# Shaping a nanobody against an actinomycete virulence factor domain

Target sequence: MSRRRTAELVVIWWRDIPAQVNAQLGRERHQIVLPERFQRAIDRAKRKAGITTAAADVAQWRRRSRPLTGDPAEAAAGEARRLEELYDRSRLARIAANGGHDPAGAESPHDTAPAASSPTPPSPEEIP

Starting nanobody: EVQLVESGGGLVQAGGSLRLSCVASGISSFFDYAAWYRQPPGNERDWVATIVLGKKKYADSVKGRFTVSRDNAKNTLYLQMNSLEPEDTATYYCWDLVLEIWGQGTLVTVSS

This is the structural model for those sequences.
């Protein structure tokens, strides 16, 4: 099923740990993978959470997005910088020790159609 | 318009092999998080395989028989399916987490 493109700034998370920023407008996609310390925190979080199956692991990946404003490349770079500042080493260590959950970030994403589950495809708002 | 288009499905005998392809059109870069799902006739869609940030994961039912891979130059995700069994009969879909879209699917039928 295809979807109409929207101008979005999208961050990919493993639970409450961010991994990648994407900005999409039209055919453009600007991707910034966050520094390796974020991947190490995710790996630690998996161990602390006792996630031992591939299905359980892949089910934790989440998408969080908001409307894109301004230039996509600049928006992506700005969000990456914001996340790097917000998630310093001590905060990442606490989140990882807590199995990837960040009480300070209190909006837990709903467990949504992660790749490990058999989700119903998201309905595009049905276009008759 | 951004679309994912699967291809490579067909009828194959048990023990055979197929390679599925998923091409992203209408976008300039390749998937960083992409997955294959399948929907057997009359059943719900099941997870098959995922590449996320270079790491590959597989459902237990296909581990050792299926390989997910990608070709950045072709903006294409692949699923190599070996040692096919009748239970692998399904419509196979690709999924991109960032785009949050599904492909239209490609039917694989494995006959005994």

The target was a virulence factor domain-containing protein from Actinomycetota. Its strands presented hydrophobic Ile12 and Trp61 among polar Gln20, Asn22, Arg29, Gln31 and Arg63. Its helices added acidic Asp43 and a patch formed by Ala54, Ala55, Asp57 and Val58.

The starting nanobody used all three binding loops. CDR1 reached the target's Gln20, Arg29 and Trp61, CDR2 spanned Trp61 and the helices, and CDR3 lay against Ile12 and Arg63. Residues are numbered sequentially along each chain, without an antibody numbering scheme.

All structures and binding effects described here came from computation rather than experiment. Each mutant was compared with its parent, the best design up to that point.

## Around the target's Trp61 and Arg63

The first mutant had leucine in place of Tyr33 and phenylalanine in place of Trp95, and the predicted effect was strongly negative. In the parent, Tyr33 rested on the target's Trp61, and Trp95 on the target's Pro122. Both side chains became smaller, but the mutant could not be placed reliably on the target, so no new contacts were available to explain the loss.

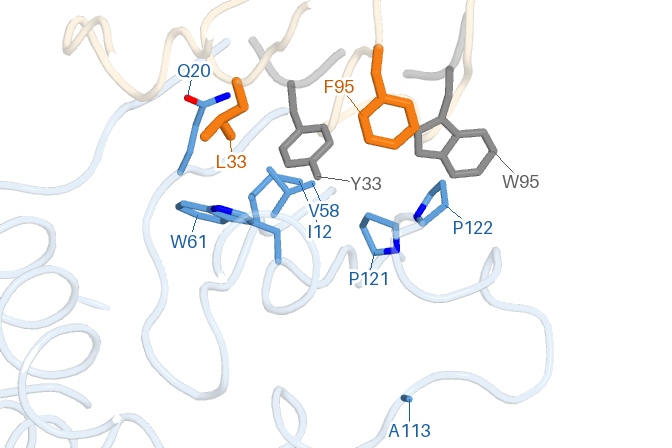
Leucine in place of Tyr33 and phenylalanine in place of Trp95, with old side chains gray, new ones orange, and target residues, including Trp61 and Pro122, blue. Throughout, dashed lines are the polar contacts of just the one model drawn; the discussion ignores those that don't recur across predictions.

Phenylalanine in place of Tyr33, with aspartate in place of Glu100, gave a predicted gain. Phe33 kept the contact with the target's Trp61 and also reached its Ile12 and Gln20, perhaps because a ring without a hydroxyl settled more easily on this partly hydrophobic surface. The shorter Asp100 still touched the target's Arg63 but gave up the salt bridge. Nanobody residues Phe30 and Asp32 also engaged the target's Gln31. Neither substitution was tested alone, and both passed into the new parent.

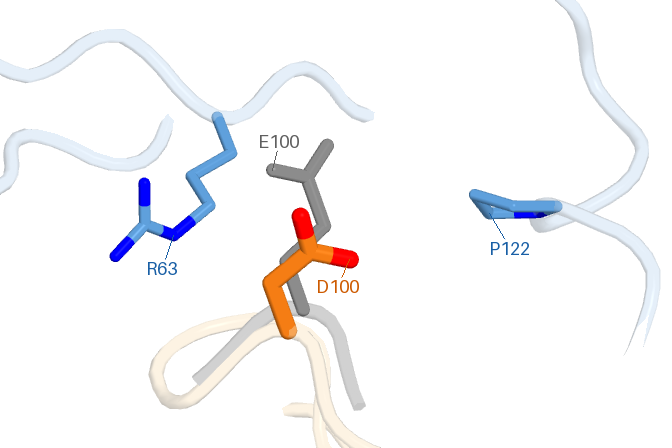
Aspartate in place of Glu100, with the target's Arg63 and Pro122.

Tyrosines in place of both Trp95 and Val98 brought a large predicted loss. Trp95 had leaned on the target's Pro121, whereas Tyr95 only grazed that loop. Tyr98 retained the backbone hydrogen bond to the target's Arg63 but lay against its Val10 instead of Ile12. The nanobody shifted, and its Asp32 lost a hydrogen bond to the target's Gln20. The ring may have been too bulky for the valine's site, although the missing tryptophan could equally have been responsible.

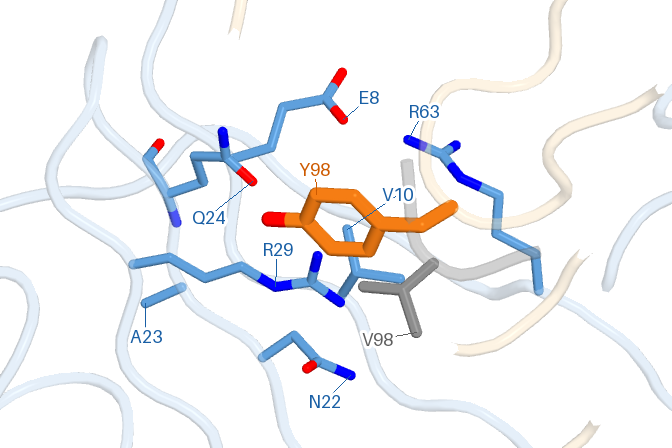
Tyrosine in place of Val98, with the target's Val10, Asn22, Arg29 and Arg63.

## CDR2 and the helical patch

A mutant with glycine in place of Val52 and proline in place of Leu53 was predicted to be very harmful to binding. Val52 had sat against the target's Trp61, and glycine made no lasting contact. Pro53 took up a contact with that tryptophan, but the nanobody's Asp32 hydrogen bond and Phe33 packing at target Gln20 were lost. Glycine loosens a backbone and proline constrains it, so the pair may have changed the loop's preferred shape.

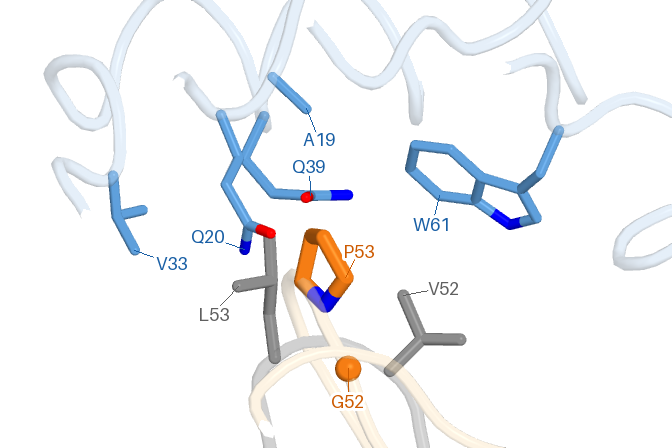
Glycine in place of Val52 and proline in place of Leu53, with the target's Gln20, Val33, Gln39 and Trp61.

With phenylalanine in place of Lys57 and glycine in place of Tyr58, the predicted effect was positive. The lysine had touched the target's Ala54 and Val58 and formed a salt bridge with its Asp57. Phenylalanine lay across all three, suggesting that covering this largely nonpolar patch could make up for a lost charge pair. Nanobody position 58 only brushed the target's Ala54 before and after. This mutant became the parent.

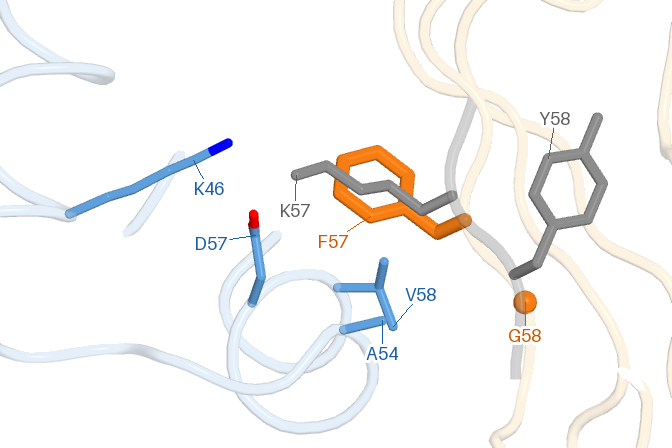
Phenylalanine in place of Lys57 and glycine in place of Tyr58, with the target's Ala54, Asp57 and Val58.

## Packing across the strands and helices

Threonine in place of Ile27 and valine in place of Leu97 were together predicted to be harmless, though no improvement. Ile27 had lain along the target's Arg27 and Arg29, while Thr27 hydrogen-bonded to its Gln24 and the backbone of its Gly26. Val97 lost the leucine's contact with target Ile12 but kept the backbone hydrogen bond to Arg63. The nanobody moved, and new polar contacts appeared to offset the lost packing. The parent was retained.

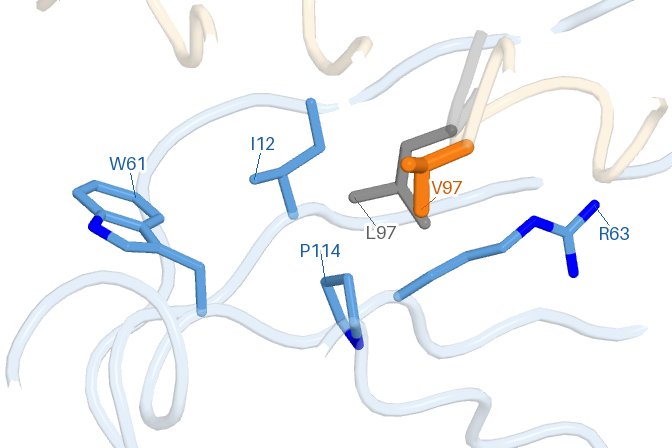
Valine in place of Leu97, with the target's Ile12, Trp61 and Arg63.

A large predicted loss followed from tryptophan in place of Phe33 and tyrosine in place of Val98. Trp33 touched the same target residues as phenylalanine. Tyr98 again left the target's Ile12 for Val10, this time adding a hydrogen bond to its Gln24. Both mutants carrying Tyr98 thus fared badly, which hinted at a poor fit for the ring, though each had a second substitution.

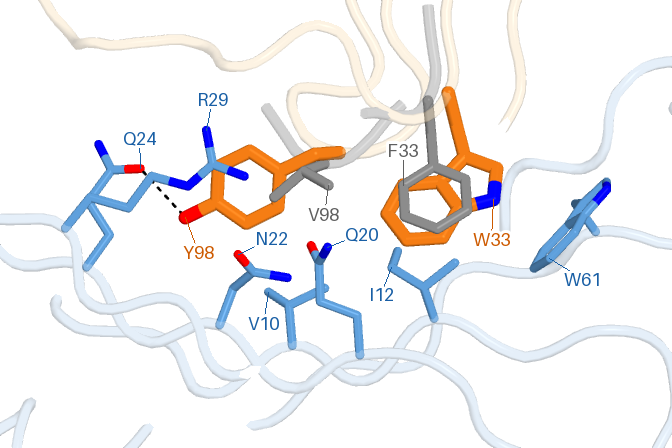
Tryptophan in place of Phe33 and tyrosine in place of Val98, with the target's Val10, Ile12, Gln24 and Trp61.

For isoleucine in place of Leu53 and tryptophan in place of Phe57, the predicted effect was strongly negative. Ile53, like the leucine, made only glancing contact, and Trp57 covered the same helical patch as phenylalanine. The nanobody's Lys55 even regained the salt bridge to target Asp43 seen in the starting design. The contacts did not account for this result.

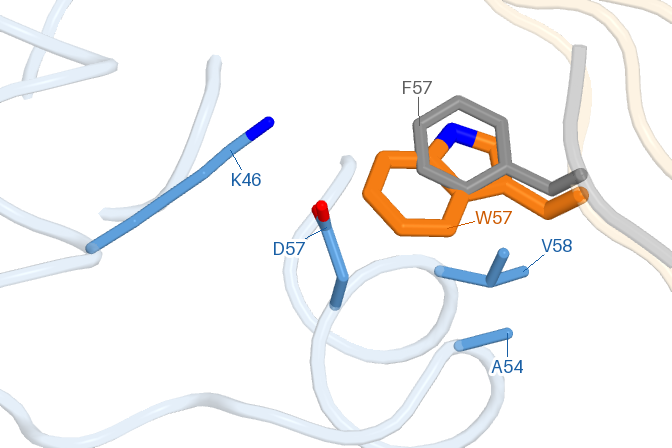
Tryptophan in place of Phe57, with the target's Lys46, Ala54, Asp57 and Val58.

## Around the target's Gln20 and Gln31

Glycine in place of Asp32, paired with alanine in place of Leu53, was predicted to be very harmful. Asp32 had hydrogen-bonded to the target's Gln20 and Gln31, whereas glycine offered only a backbone bond to Gln20. The nanobody's neighboring Phe33 also came away from target Ile12 and Gln20. Position 53 stayed at the margin of the interface, so the likelier explanation was that aspartate had helped hold CDR1 against the strands.

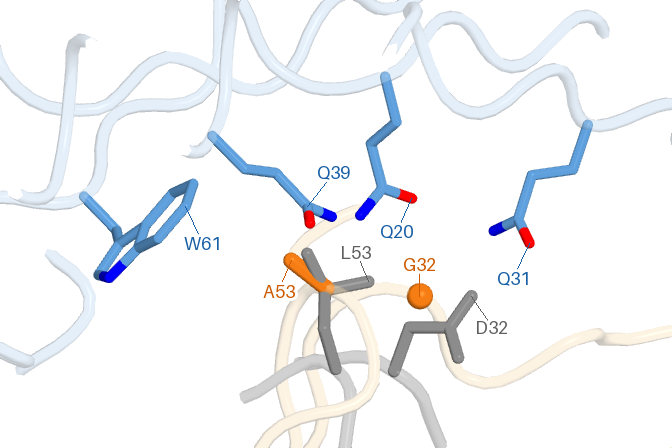
Glycine in place of Asp32 and alanine in place of Leu53, with the target's Gln20, Gln31 and Gln39.

The predicted effect of histidine in place of Phe30 and glycine in place of Leu97 was neutral, and neither was kept. His30 remained against the target's Gln31 and added a hydrogen bond to it. Gly97 lost the leucine's packing against target Ile12 and Arg63, yet preserved the backbone hydrogen bond to Arg63. Together with the earlier valine, this suggested that the main chain mattered more than the side chain at position 97, although the accompanying substitutions may have compensated.

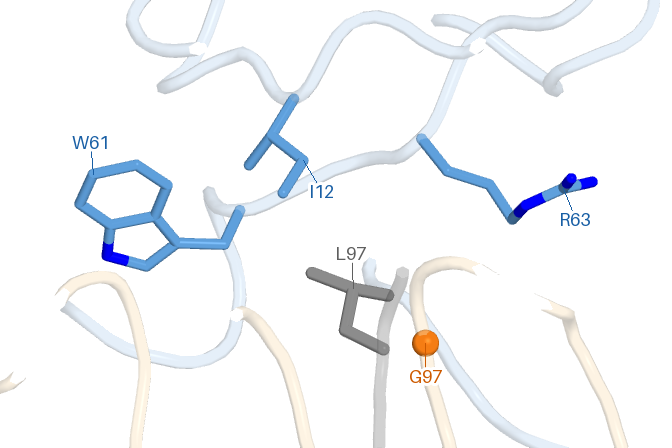
Glycine in place of Leu97, with the target's Ile12, Trp61 and Arg63.

Tyrosine in place of Ser29 and asparagine in place of Phe30 were jointly predicted to be helpful. Ser29 had only skimmed the target's Arg29. Tyr29 now supplied the packing against target Gln31 that Phe30 had provided, while Asn30 made a backbone hydrogen bond to the same residue. A glutamine can both lie against a ring and form hydrogen bonds, so the pair plausibly complemented it well. In CDR2, Leu53 settled against the target's Gln39 and Lys55 paired with its Asp43. Both substitutions were carried forward.

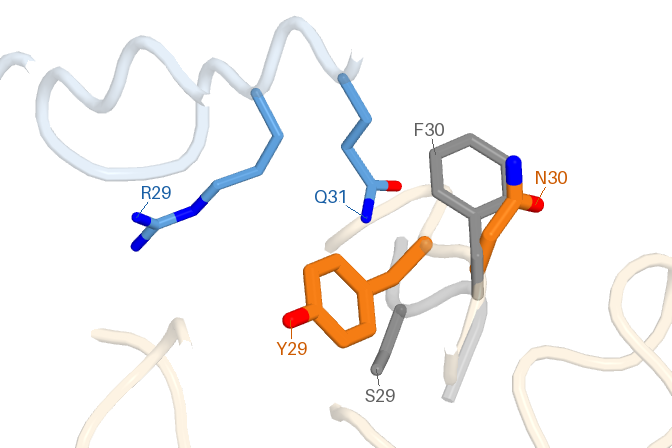
Tyrosine in place of Ser29 and asparagine in place of Phe30, with the target's Arg29 and Gln31.

Serine in place of Phe33, with valine in place of Leu99, produced a large predicted loss. Where the phenyl ring had spanned the target's Ile12, Gln20 and Trp61, serine scarcely reached Gln20. Position 99 was peripheral with either side chain. The nanobody shifted, and its Tyr29 and Asn30 lost their hold on target Gln31. Removal of the ring from a hydrophobic surface was the more probable cause.

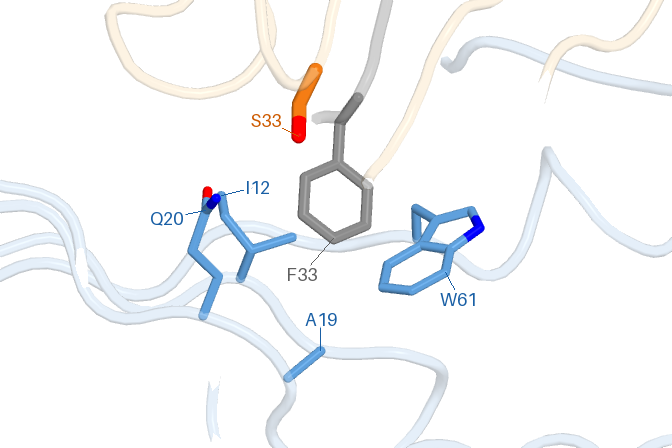
Serine in place of Phe33, with the target's Ile12, Gln20 and Trp61.

Restoring serine in place of Tyr29 and tyrosine in place of Phe33 had a negative predicted effect. Tyr33 reached the same target residues as phenylalanine. Ser29, however, could not replace the ring against the target's Gln31, and Asn30 lost its backbone hydrogen bond there. The visible damage centered on that glutamine, but a cost from the added hydroxyl at position 33 could not be excluded.

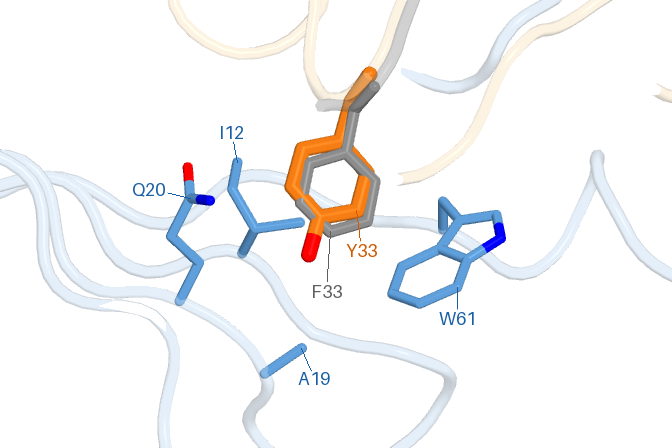
Tyrosine in place of Phe33, with the target's Ile12, Ala19, Gln20 and Trp61.

## Along the helices

Isoleucine in place of Leu53 and arginine in place of Lys55 left predicted binding about the same, so the parent stood. Ile53 held on to the target's Val33 but not its Gln39. Arg55 picked up that glutamine and maintained the salt bridge to target Asp43, though it came close to the like charge of target Lys46. The tolerance of Ile53 here cast suspicion on Trp57 in the earlier pairing, with the caveat that the parents differed.

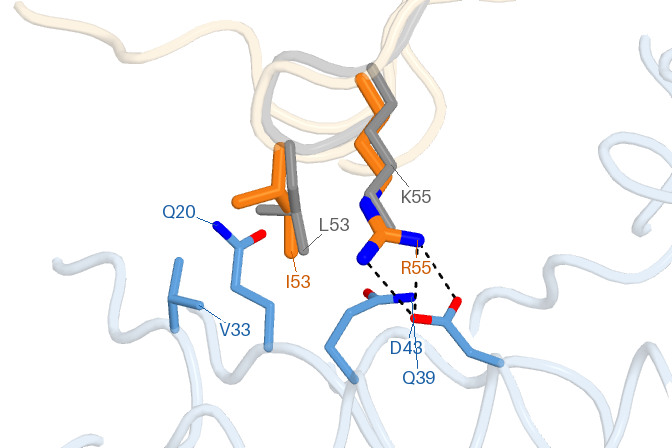
Isoleucine in place of Leu53 and arginine in place of Lys55, with the target's Val33, Gln39 and Asp43.

Tyrosines in place of Phe57 and Gly58 gave neither a predicted gain nor a loss, and were not adopted. Tyr57 covered the target's Ala54, Asp57 and Val58 as phenylalanine had, and Tyr58 made as little contact as glycine. This apparent indifference at nanobody position 58 suggested that the earlier gain had owed more to the ring at 57.

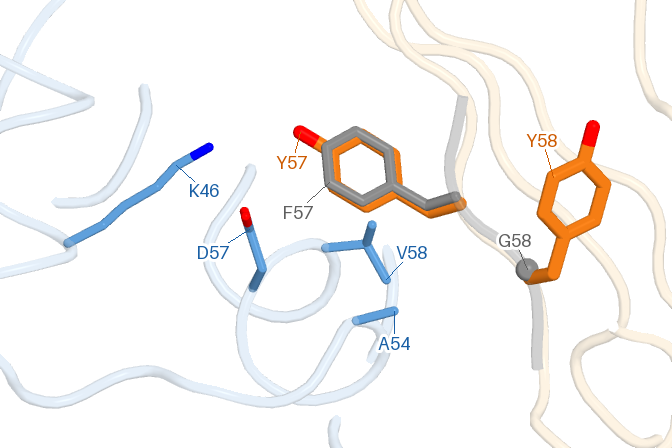
Tyrosines in place of Phe57 and Gly58, with the target's Ala54, Asp57 and Val58.

## CDR1 and CDR3

Aspartate in place of Gly26 and leucine in place of Trp95 were predicted to be very harmful in combination. Asp26 packed against the target's Arg27, which glycine had only grazed, but formed no salt bridge. Neither residue at position 95 touched the target consistently. Nevertheless, the nanobody moved and lost packing at the target's Gln31, Gln39 and Trp61. The effect may have been indirect, since glycine permits unusual backbone turns and tryptophan can brace a loop from within.

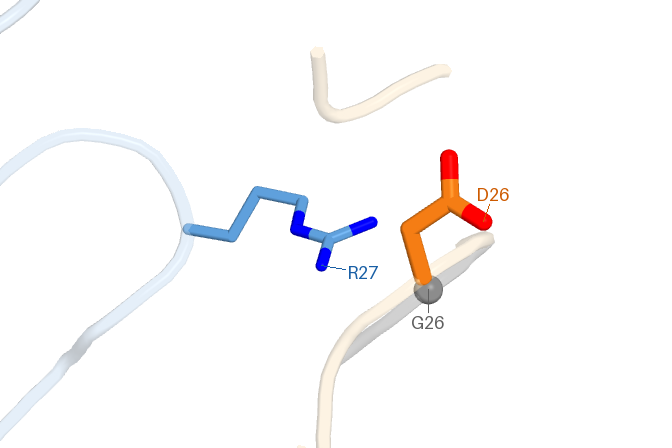
Aspartate in place of Gly26, with the target's Arg27.

With tyrosine in place of Phe33 and leucine in place of Val98, the predicted loss was large. Both residues kept their predecessors' contacts, and Tyr33 added a hydrogen bond to the target's Gln20. Elsewhere, however, the nanobody's Ile27 lost its contact with target Arg29, as did Tyr29 and Asn30 with target Gln31. The loss exceeded that of the previous Tyr33 mutant, hinting that even a modestly longer side chain at 98 disturbed the seating of CDR1.

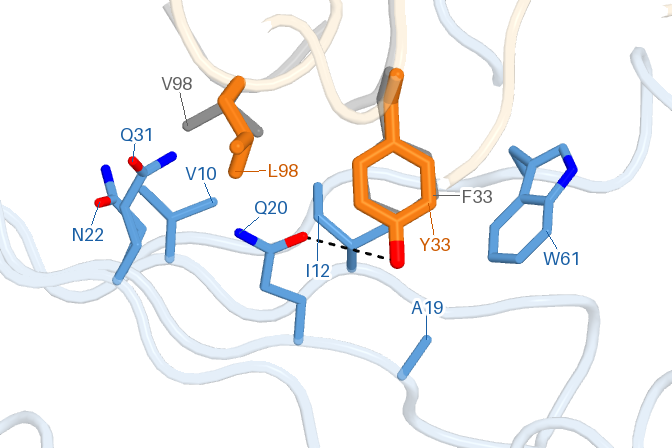
Tyrosine in place of Phe33 and leucine in place of Val98, with the target's Ile12, Gln20, Asn22 and Trp61.

## The whole interface

The best design combined Tyr29, Asn30, Phe33, Phe57, Gly58 and Asp100. It showed a large predicted gain over the starting nanobody, and its interface was modelled with confidence.

Final nanobody: EVQLVESGGGLVQAGGSLRLSCVASGISYNFDFAAWYRQPPGNERDWVATIVLGKKFGADSVKGRFTVSRDNAKNTLYLQMNSLEPEDTATYYCWDLVLDIWGQGTLVTVSS

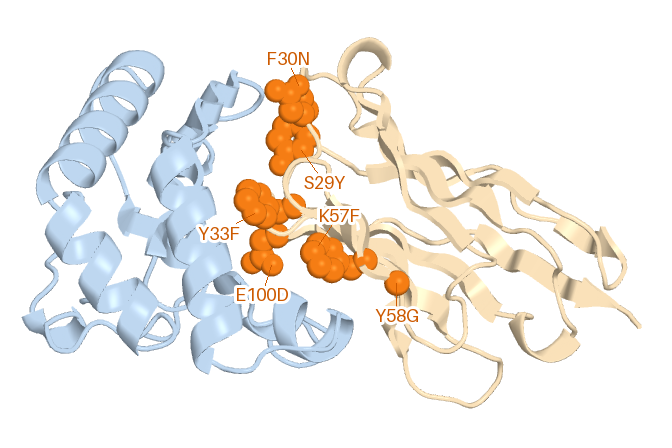
The final complex, with the target pale blue, the nanobody pale orange and the side chains that differ from the start as orange spheres.

On the strands, the predictions favored phenylalanine at nanobody position 33, spanning the target's Ile12, Gln20 and Trp61. It was supported by the nanobody's Val52 on that tryptophan and by Asp32 hydrogen-bonded to that glutamine. The Tyr29 and Asn30 pair suited the target's Gln31. In CDR3, positions 97 and 98 made backbone hydrogen bonds to target Arg63, with latitude in the side chain at 97 and an apparent preference for compact valine at 98.

On the helices, the predictions favored phenylalanine or tyrosine at nanobody position 57, sharing the nonpolar patch with framework Trp47. Leucine or isoleucine served at 53, and lysine or arginine at 55 faced the target's Asp43. Salt bridges from nanobody positions 57 and 100 were dispensable.

Because substitutions came in pairs, the cautions remained inferences. The predictions argued against a small residue at nanobody position 33, tryptophan at 33 or 57, enlargement of Val98, glycine at 32, a glycine-proline pair at 52 and 53, and replacement of Trp95, even where it made no lasting contact with the target.